Side-chain changes in a nanobody designed against a PAS domain-containing protein

The starting design was a nanobody (VHH) of 118 residues, modelled with all three of its binding loops, CDR1 to CDR3, against a PAS domain-containing protein from Alphaproteobacteria. All structures and binding outcomes described here were computed, not measured.

Target sequence: MSLKRSFRAELELSQSVIDSLPEAVAVFSPAGRLVVSNNAYAALWGSDPSTMLGEMFLSEASRDWQDQCTPSPVWDDLRDFATRRHDRAEWTVDLTLLDGRGLRCRVTPLAGGATLCAFSVQGAALPADDAAQAVRAH

Starting nanobody: QVQLVEYGGGSVQAGGYLRLSCVASGSTSSIGTMGWYRQAPGKERELVASISYSGRTFYADSVKGRFTISRDNAKNTVYLQMNSLKPEDTAVYYCAARPIGSSEYGYWGQGTQVTVSS

Residues are numbered sequentially along each chain, without an antibody numbering scheme, and belong to the binder unless marked as the target's.

The nanobody sat over a helix of the target and the loop following it. In CDR1, Ser29 rested against target Asp87, and Ile31 made a backbone hydrogen bond to target Arg84. In CDR2, Tyr53 lay against that same arginine, while Ser54 and Arg56 met target Asp80 through a hydrogen bond and a salt bridge, respectively. CDR3 gathered around target Asp77, with a salt bridge from Arg98 and a backbone hydrogen bond from Gly101. Ile100 leaned on target Asp77 and Trp91, and Ser103 on target Pro73.

Round 1. Under Tyr53Pro + Ser54Gly + Arg56Lys, the predicted interface became far weaker than that of the starting design. The variant could not be placed reliably, so its contacts were unknown. Proline removed the ring that had lain against target Arg84, while glycine and lysine altered both partners of target Asp80. Any of these changes could have been responsible, and none was kept.

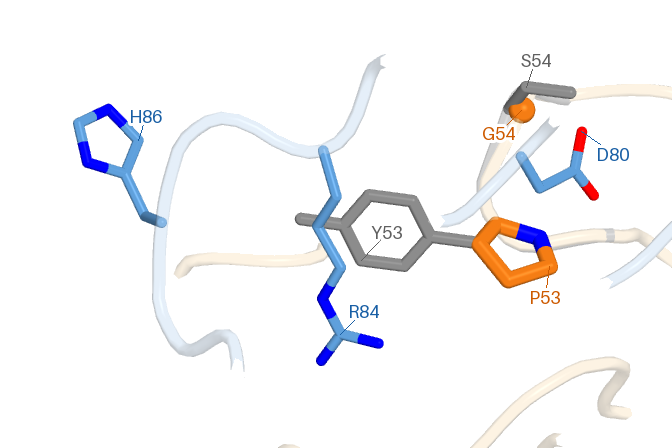
Tyr53Pro + Ser54Gly laid onto the earlier pose near target Asp80, Arg84 and His86, with old side chains in gray, new ones in orange and target residues in blue. Only one of the repeated predictions is pictured each time, with dashes for its possible hydrogen bonds; the discussion ignores those that don't recur across predictions.

Round 2. In the presence of Ser29Arg + Tyr53Phe + Gly101His, modelled binding appeared greatly diminished, and no trustworthy pose emerged. Ser29 had rested on target Asp87, and the Gly101 backbone had bonded to target Asp77. Bulky replacements may have crowded these close approaches, though the loss of the tyrosine hydroxyl could also have mattered. The starting design remained the running best.

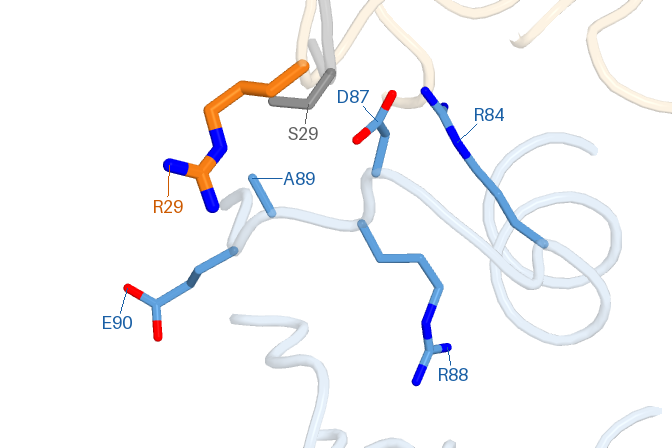
Ser29Arg laid onto the earlier pose, beside target Arg84, Asp87 and Arg88.

Round 3. Ser30Gly + Ile100Leu + Ser102Leu pushed predicted binding upward. Leu100 retained the contacts with target Asp77 and Trp91 and also reached target Phe81 and Arg84. Position 30 still had no stable contact, and position 102 still only grazed target Pro73 and Asp77. Elsewhere, Ser52 gained a hydrogen bond to target Asp80, and Tyr53 one to target Asp87. Leucine, which branches farther from the backbone than isoleucine, may have fitted the aromatic patch better, but its effect was not isolated. All three mutations were carried forward.

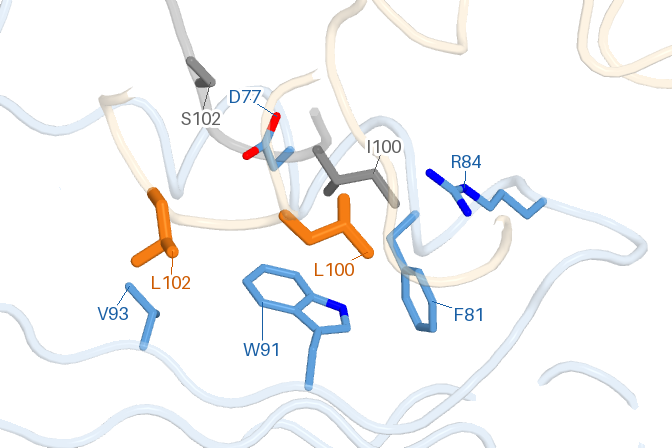
Ile100Leu + Ser102Leu with target Asp77, Phe81, Arg84, Trp91 and Val93.

Round 4. The Glu104Tyr variant of the running best lost much of its predicted affinity and was dropped. Glu104 had made no lasting contact with the target, and the variant had no dependable pose, so contacts did not explain the loss. An indirect effect on the shape of CDR3 was one possibility.

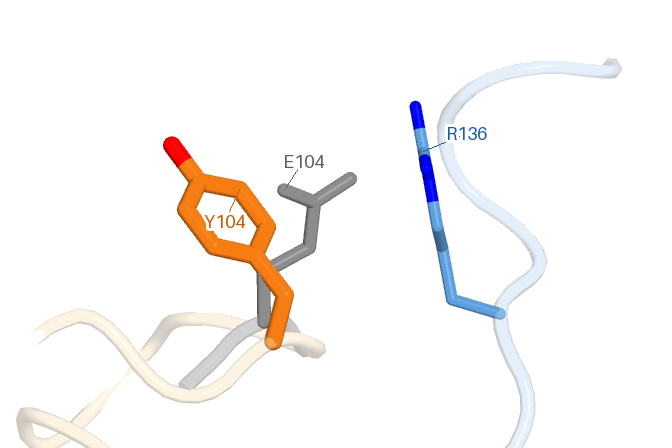
Glu104Tyr laid onto the earlier pose, with target Arg136.

Round 5. Under Tyr105Trp, computed affinity for the target went up. Neither aromatic residue touched the target consistently, and the model actually lost the salt bridge from Arg98 to target Asp77 and the contact of Leu100 with target Phe81. The contacts therefore left the gain unexplained, although the larger ring may have supported the loop from within the binder. Trp105 joined the running best.

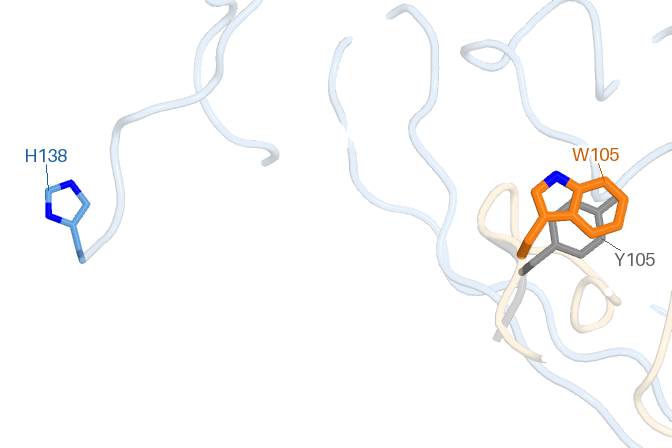
Tyr105Trp with target His138.

Round 6. For Leu100Val + Gly101Thr, the verdict was much worse predicted binding, with no reliable placement of the binder. Leu100 had lain against target Asp77, Arg84 and Trp91, and the shorter valine might not have spanned that surface. Threonine might also have restricted the backbone geometry through which Gly101 bonded to target Asp77. The pair was discarded.

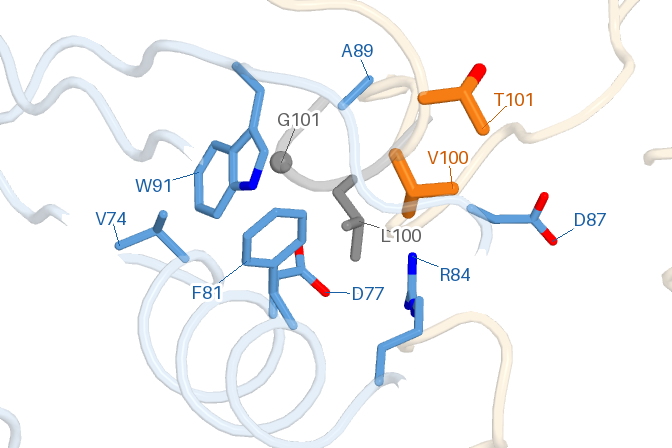
Leu100Val + Gly101Thr among target Val74, Asp77, Phe81, Arg84 and Trp91.

Round 7. With Gly32Ala + Ser52Thr, the modelled interface became stronger. Ala32 brushed target Asp77 as well as target Arg84, which glycine had only skimmed, while Thr52 traded the serine's hydrogen bond to target Asp80 for a faint contact. Around them, Ser54 gained a backbone hydrogen bond to target Asp80, Arg98 recovered its salt bridge, and Leu100 returned to target Phe81. Arg56 lost its salt bridge, and Ser103 loosened from target Pro73. The two added methyl groups may have settled the loops slightly differently, and both mutations entered the running best.

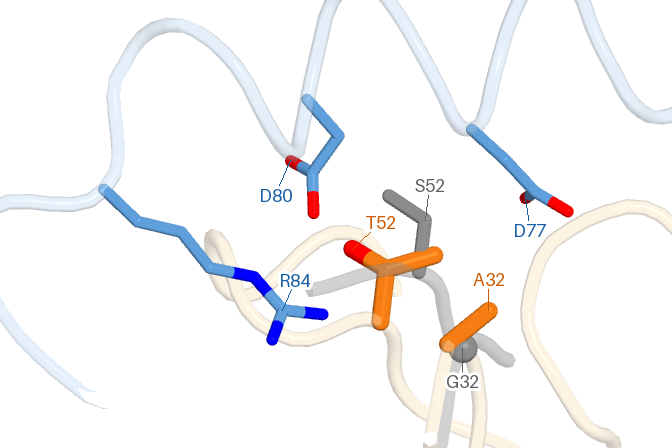
Gly32Ala + Ser52Thr with target Asp77, Asp80 and Arg84.

Round 8. In the presence of Thr52Met + Ser103Gly, predicted binding appeared sharply reduced. Met52 pressed against target Asp76 and Asp80, where threonine had hardly reached the latter, and position 103 kept its marginal contact with target Pro73. More contact was thus no guarantee of a better design. A long nonpolar chain may have suited the two carboxylates poorly, or glycine may have made CDR3 too flexible. Neither mutation was retained.

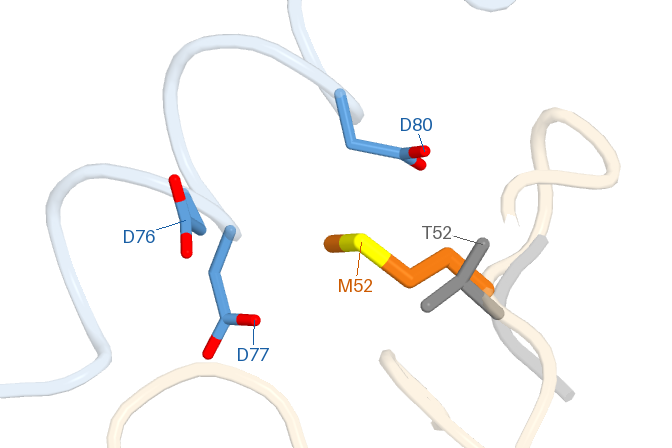
Thr52Met with target Asp76, Asp77 and Asp80.

Round 9. Ala32Arg + Leu100Gly drove computed binding far downward and left the pose uncertain. Glycine removed the whole side chain that had covered target Asp77, Phe81 and Trp91. Arginine introduced bulk and positive charge where alanine had lightly touched target Asp77 and Arg84. Either lost packing or crowding could have accounted for the result, and the running best stood.

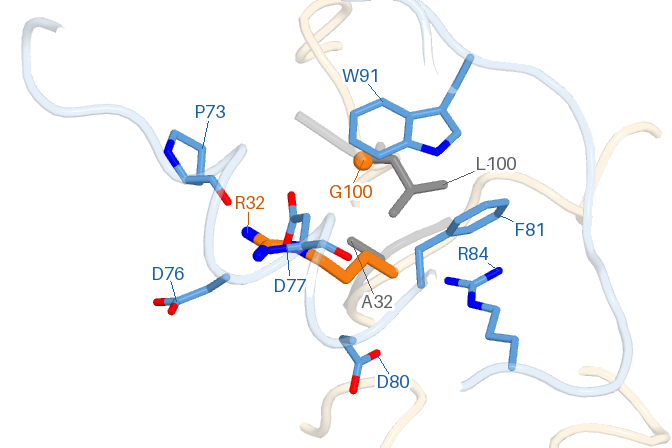
Ala32Arg + Leu100Gly laid onto the earlier pose, with target Asp77, Phe81, Arg84 and Trp91.

Round 10. The Thr52Ser + Tyr53Phe + Arg98Trp variant lost a great deal of predicted affinity and was set aside, without a credible pose. In the running best, Tyr53 hydrogen-bonded to target Asp87 and the backbone of target His86, and phenylalanine lacked a hydroxyl for such bonds. Tryptophan could not replace the salt bridge from Arg98 to target Asp77. These seemed likelier causes than the return to Ser52, which earlier designs had accommodated.

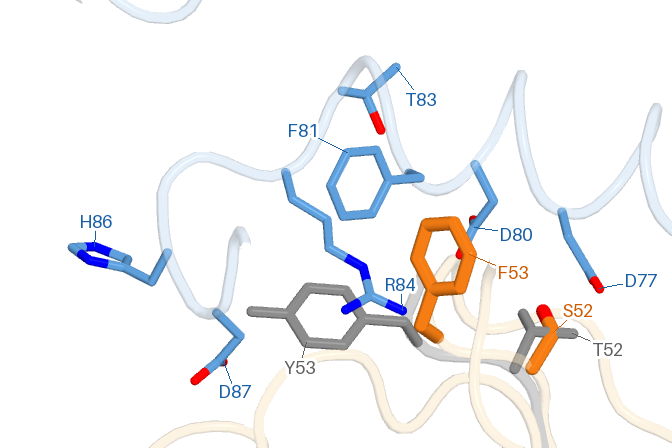
Thr52Ser + Tyr53Phe laid onto the earlier pose, with target Asp80, Arg84, His86 and Asp87.

Round 11. Under Leu102Met, expected affinity held about steady. Leucine had grazed target Pro73, Asp77 and Val93, and methionine grazed the first two. Exchanging similarly sized nonpolar side chains probably mattered little at the edge of the interface. Leu102 stayed in the running best.

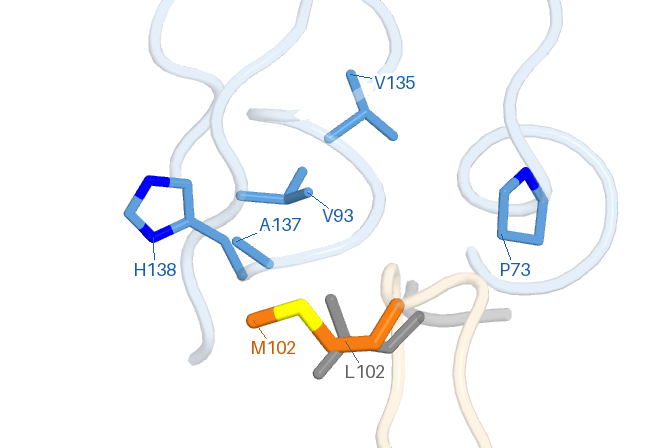
Leu102Met with target residues including Pro73 and Val93.

Round 12. The verdict on Arg98Gln was that modelled binding worsened greatly, and the binder could no longer be positioned with confidence. Glutamine was polar but shorter and uncharged, so it could not form the salt bridge to target Asp77. This single mutation suggested that the charge or reach of arginine mattered, and Arg98 was retained.

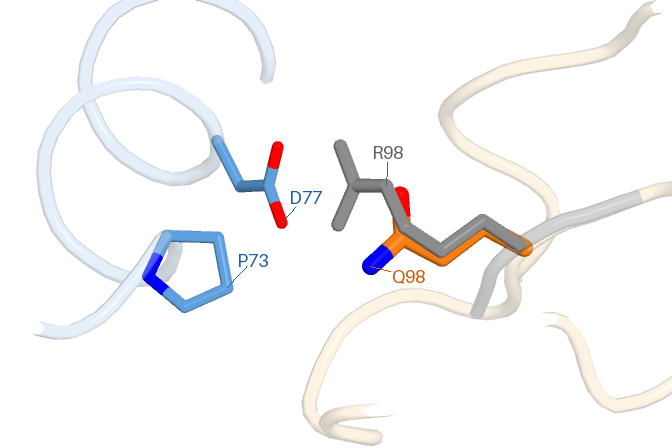
Arg98Gln laid onto the earlier pose, with target Pro73 and Asp77.

Round 13. Under Pro99Lys + Leu100Lys, the computed interface became much weaker, with no convincing pose. Pro99 had only skimmed target Asp77, but its rigid ring may have shaped the loop. Lysine at position 100 put a charge where leucine had met target Phe81 and Trp91, a cost that the nearby target Asp77 perhaps could not offset. Both mutations were rejected.

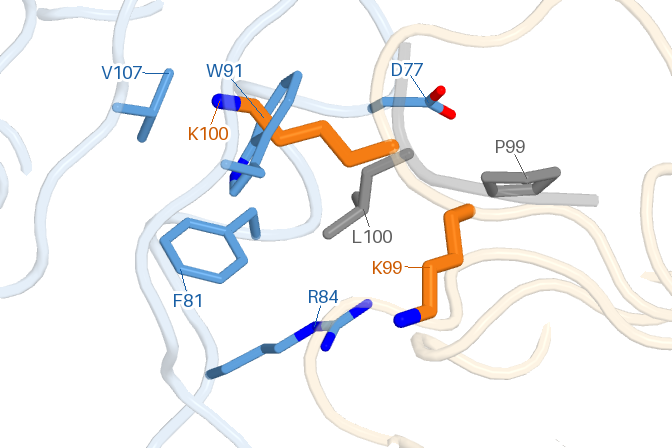
Pro99Lys + Leu100Lys laid onto the earlier pose, with target Asp77, Phe81, Arg84 and Trp91.

Round 14. With Tyr53Ala present, predicted binding appeared severely diminished. Tyrosine had packed against target Arg84 and Asp87 and hydrogen-bonded to target Asp87 and the backbone of target His86. Alanine made only glancing contact with target Asp80 and Arg84, and a new hydrogen bond from Thr52 to target Asp80 evidently did not compensate. The result pointed to the tyrosine side chain as an anchor, without separating ring from hydroxyl. Tyr53 stayed.

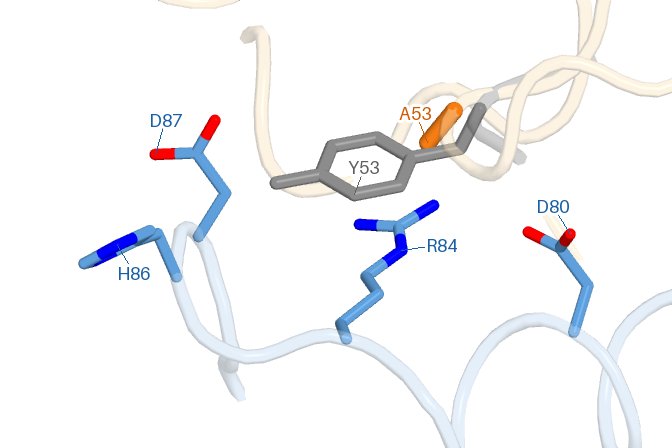
Tyr53Ala with target Asp80, Arg84, His86 and Asp87.

Round 15. Ser29Arg + Ser54Gly + Gly101Thr pushed modelled binding steeply downward, and the new contacts could not be established. All three original residues had made hydrogen bonds: Ser29 through its backbone to target Arg84, Ser54 through backbone and side chain to target Asp80, and Gly101 through its backbone to target Asp77. Each mutation had already appeared in an unfavorable combination, but never alone, so the blame could not be divided. The running best was unchanged.

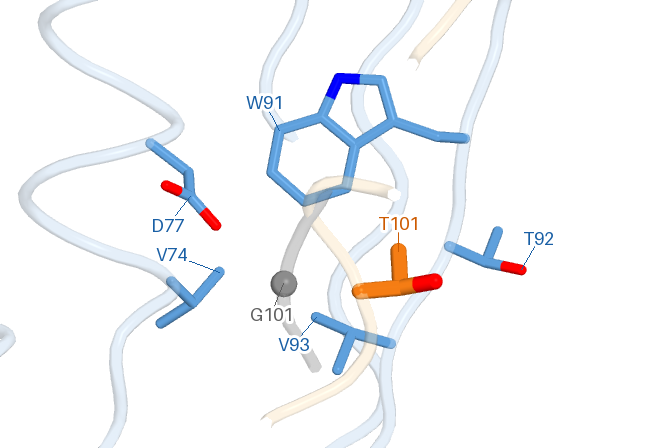
Gly101Thr laid onto the earlier pose, with target Val74, Asp77, Trp91 and Val93.

Round 16. The Pro99Tyr variant lost predicted affinity, though less drastically than the double mutant of round 13. Tyrosine, like proline, scarcely touched target Asp77, so the contacts offered no explanation. Proline may have helped hold its neighbors Arg98 and Leu100 in position, and it was kept.

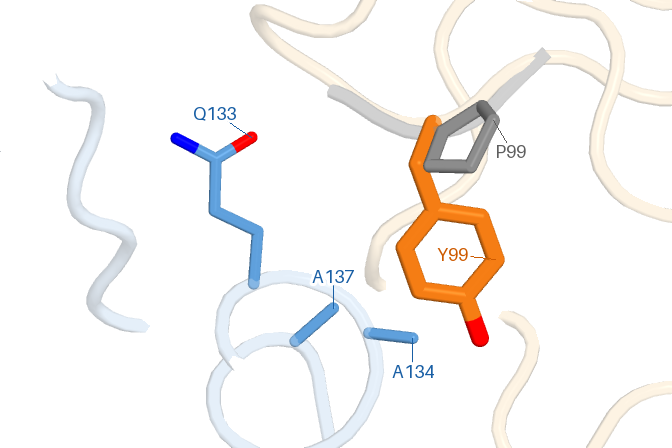
Pro99Tyr, with the old binder laid onto the new pose, and target Gln133, Ala134 and Ala137.

Round 17. Under Ser29Arg + Ile31Lys + Tyr53Met, computed affinity went far down, and no pose could be trusted. Ser29 and Ile31 had both made backbone hydrogen bonds to target Arg84, which two new positive charges might have repelled. Methionine also lacked the ring and hydroxyl of Tyr53, whose removal had been costly in round 14. None of the three was carried forward.

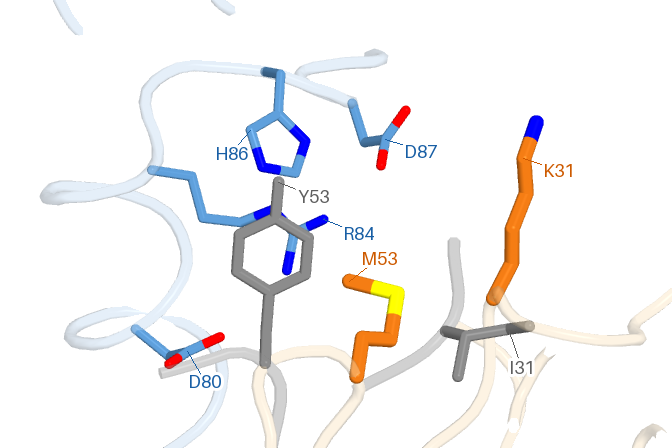
Ile31Lys + Tyr53Met with target Asp80, Arg84, His86 and Asp87.

Round 18. For Arg98Asn, the verdict was far worse predicted binding, and the variant, which lacked a reliable pose, was dropped. Asparagine was neutral and even shorter than the glutamine of round 12. Its result strengthened the inference that position 98 needed a long, positively charged side chain opposite target Asp77.

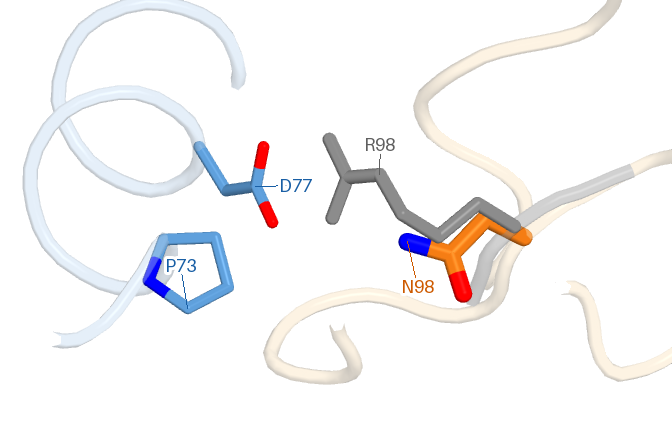
Arg98Asn laid onto the earlier pose, with target Pro73 and Asp77.

The best design overall was the one reached in round 7, carrying Ser30Gly + Gly32Ala + Ser52Thr + Ile100Leu + Ser102Leu + Tyr105Trp. It was predicted to bind far better than the starting design, and its interface was modelled with confidence.

Final nanobody: QVQLVEYGGGSVQAGGYLRLSCVASGSTSGIATMGWYRQAPGKERELVASITYSGRTFYADSVKGRFTISRDNAKNTVYLQMNSLKPEDTAVYYCAARPLGLSEWGYWGQGTQVTVSS

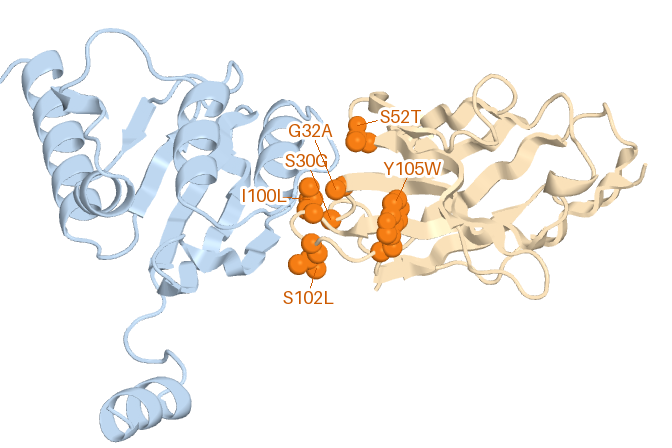
The whole final complex, with the target in pale blue, the binder in pale orange and the side chains that differ from the start as orange spheres.

Against this target, the predictions favored a binder built around three side chains: a long, positive arginine at position 98 for target Asp77, a tyrosine at 53 to pack and hydrogen-bond along target Arg84, His86 and Asp87, and a nonpolar leucine at 100 over target Phe81 and Trp91. Single mutations supported the first two, whereas the case for leucine rested on contacts and combined changes. Hydrogen bonds completed the interface, from the backbones of Ser29 and Ile31 to target Arg84, from Ser54 to target Asp80, and from the Gly101 backbone to target Asp77.

The predictions also favored Pro99, Glu104, Trp105 and the pairing of Ala32 with Thr52, despite little or no direct contact, while position 102 accepted either leucine or methionine. They argued most clearly against neutral amides at 98, cutting Tyr53 back to alanine, and tyrosine at 99 or 104. On the less certain evidence of combined mutations, they also disfavored bulk at 29, 32, 52 or 101, glycine at 54, and a shortened or positively charged side chain at 100.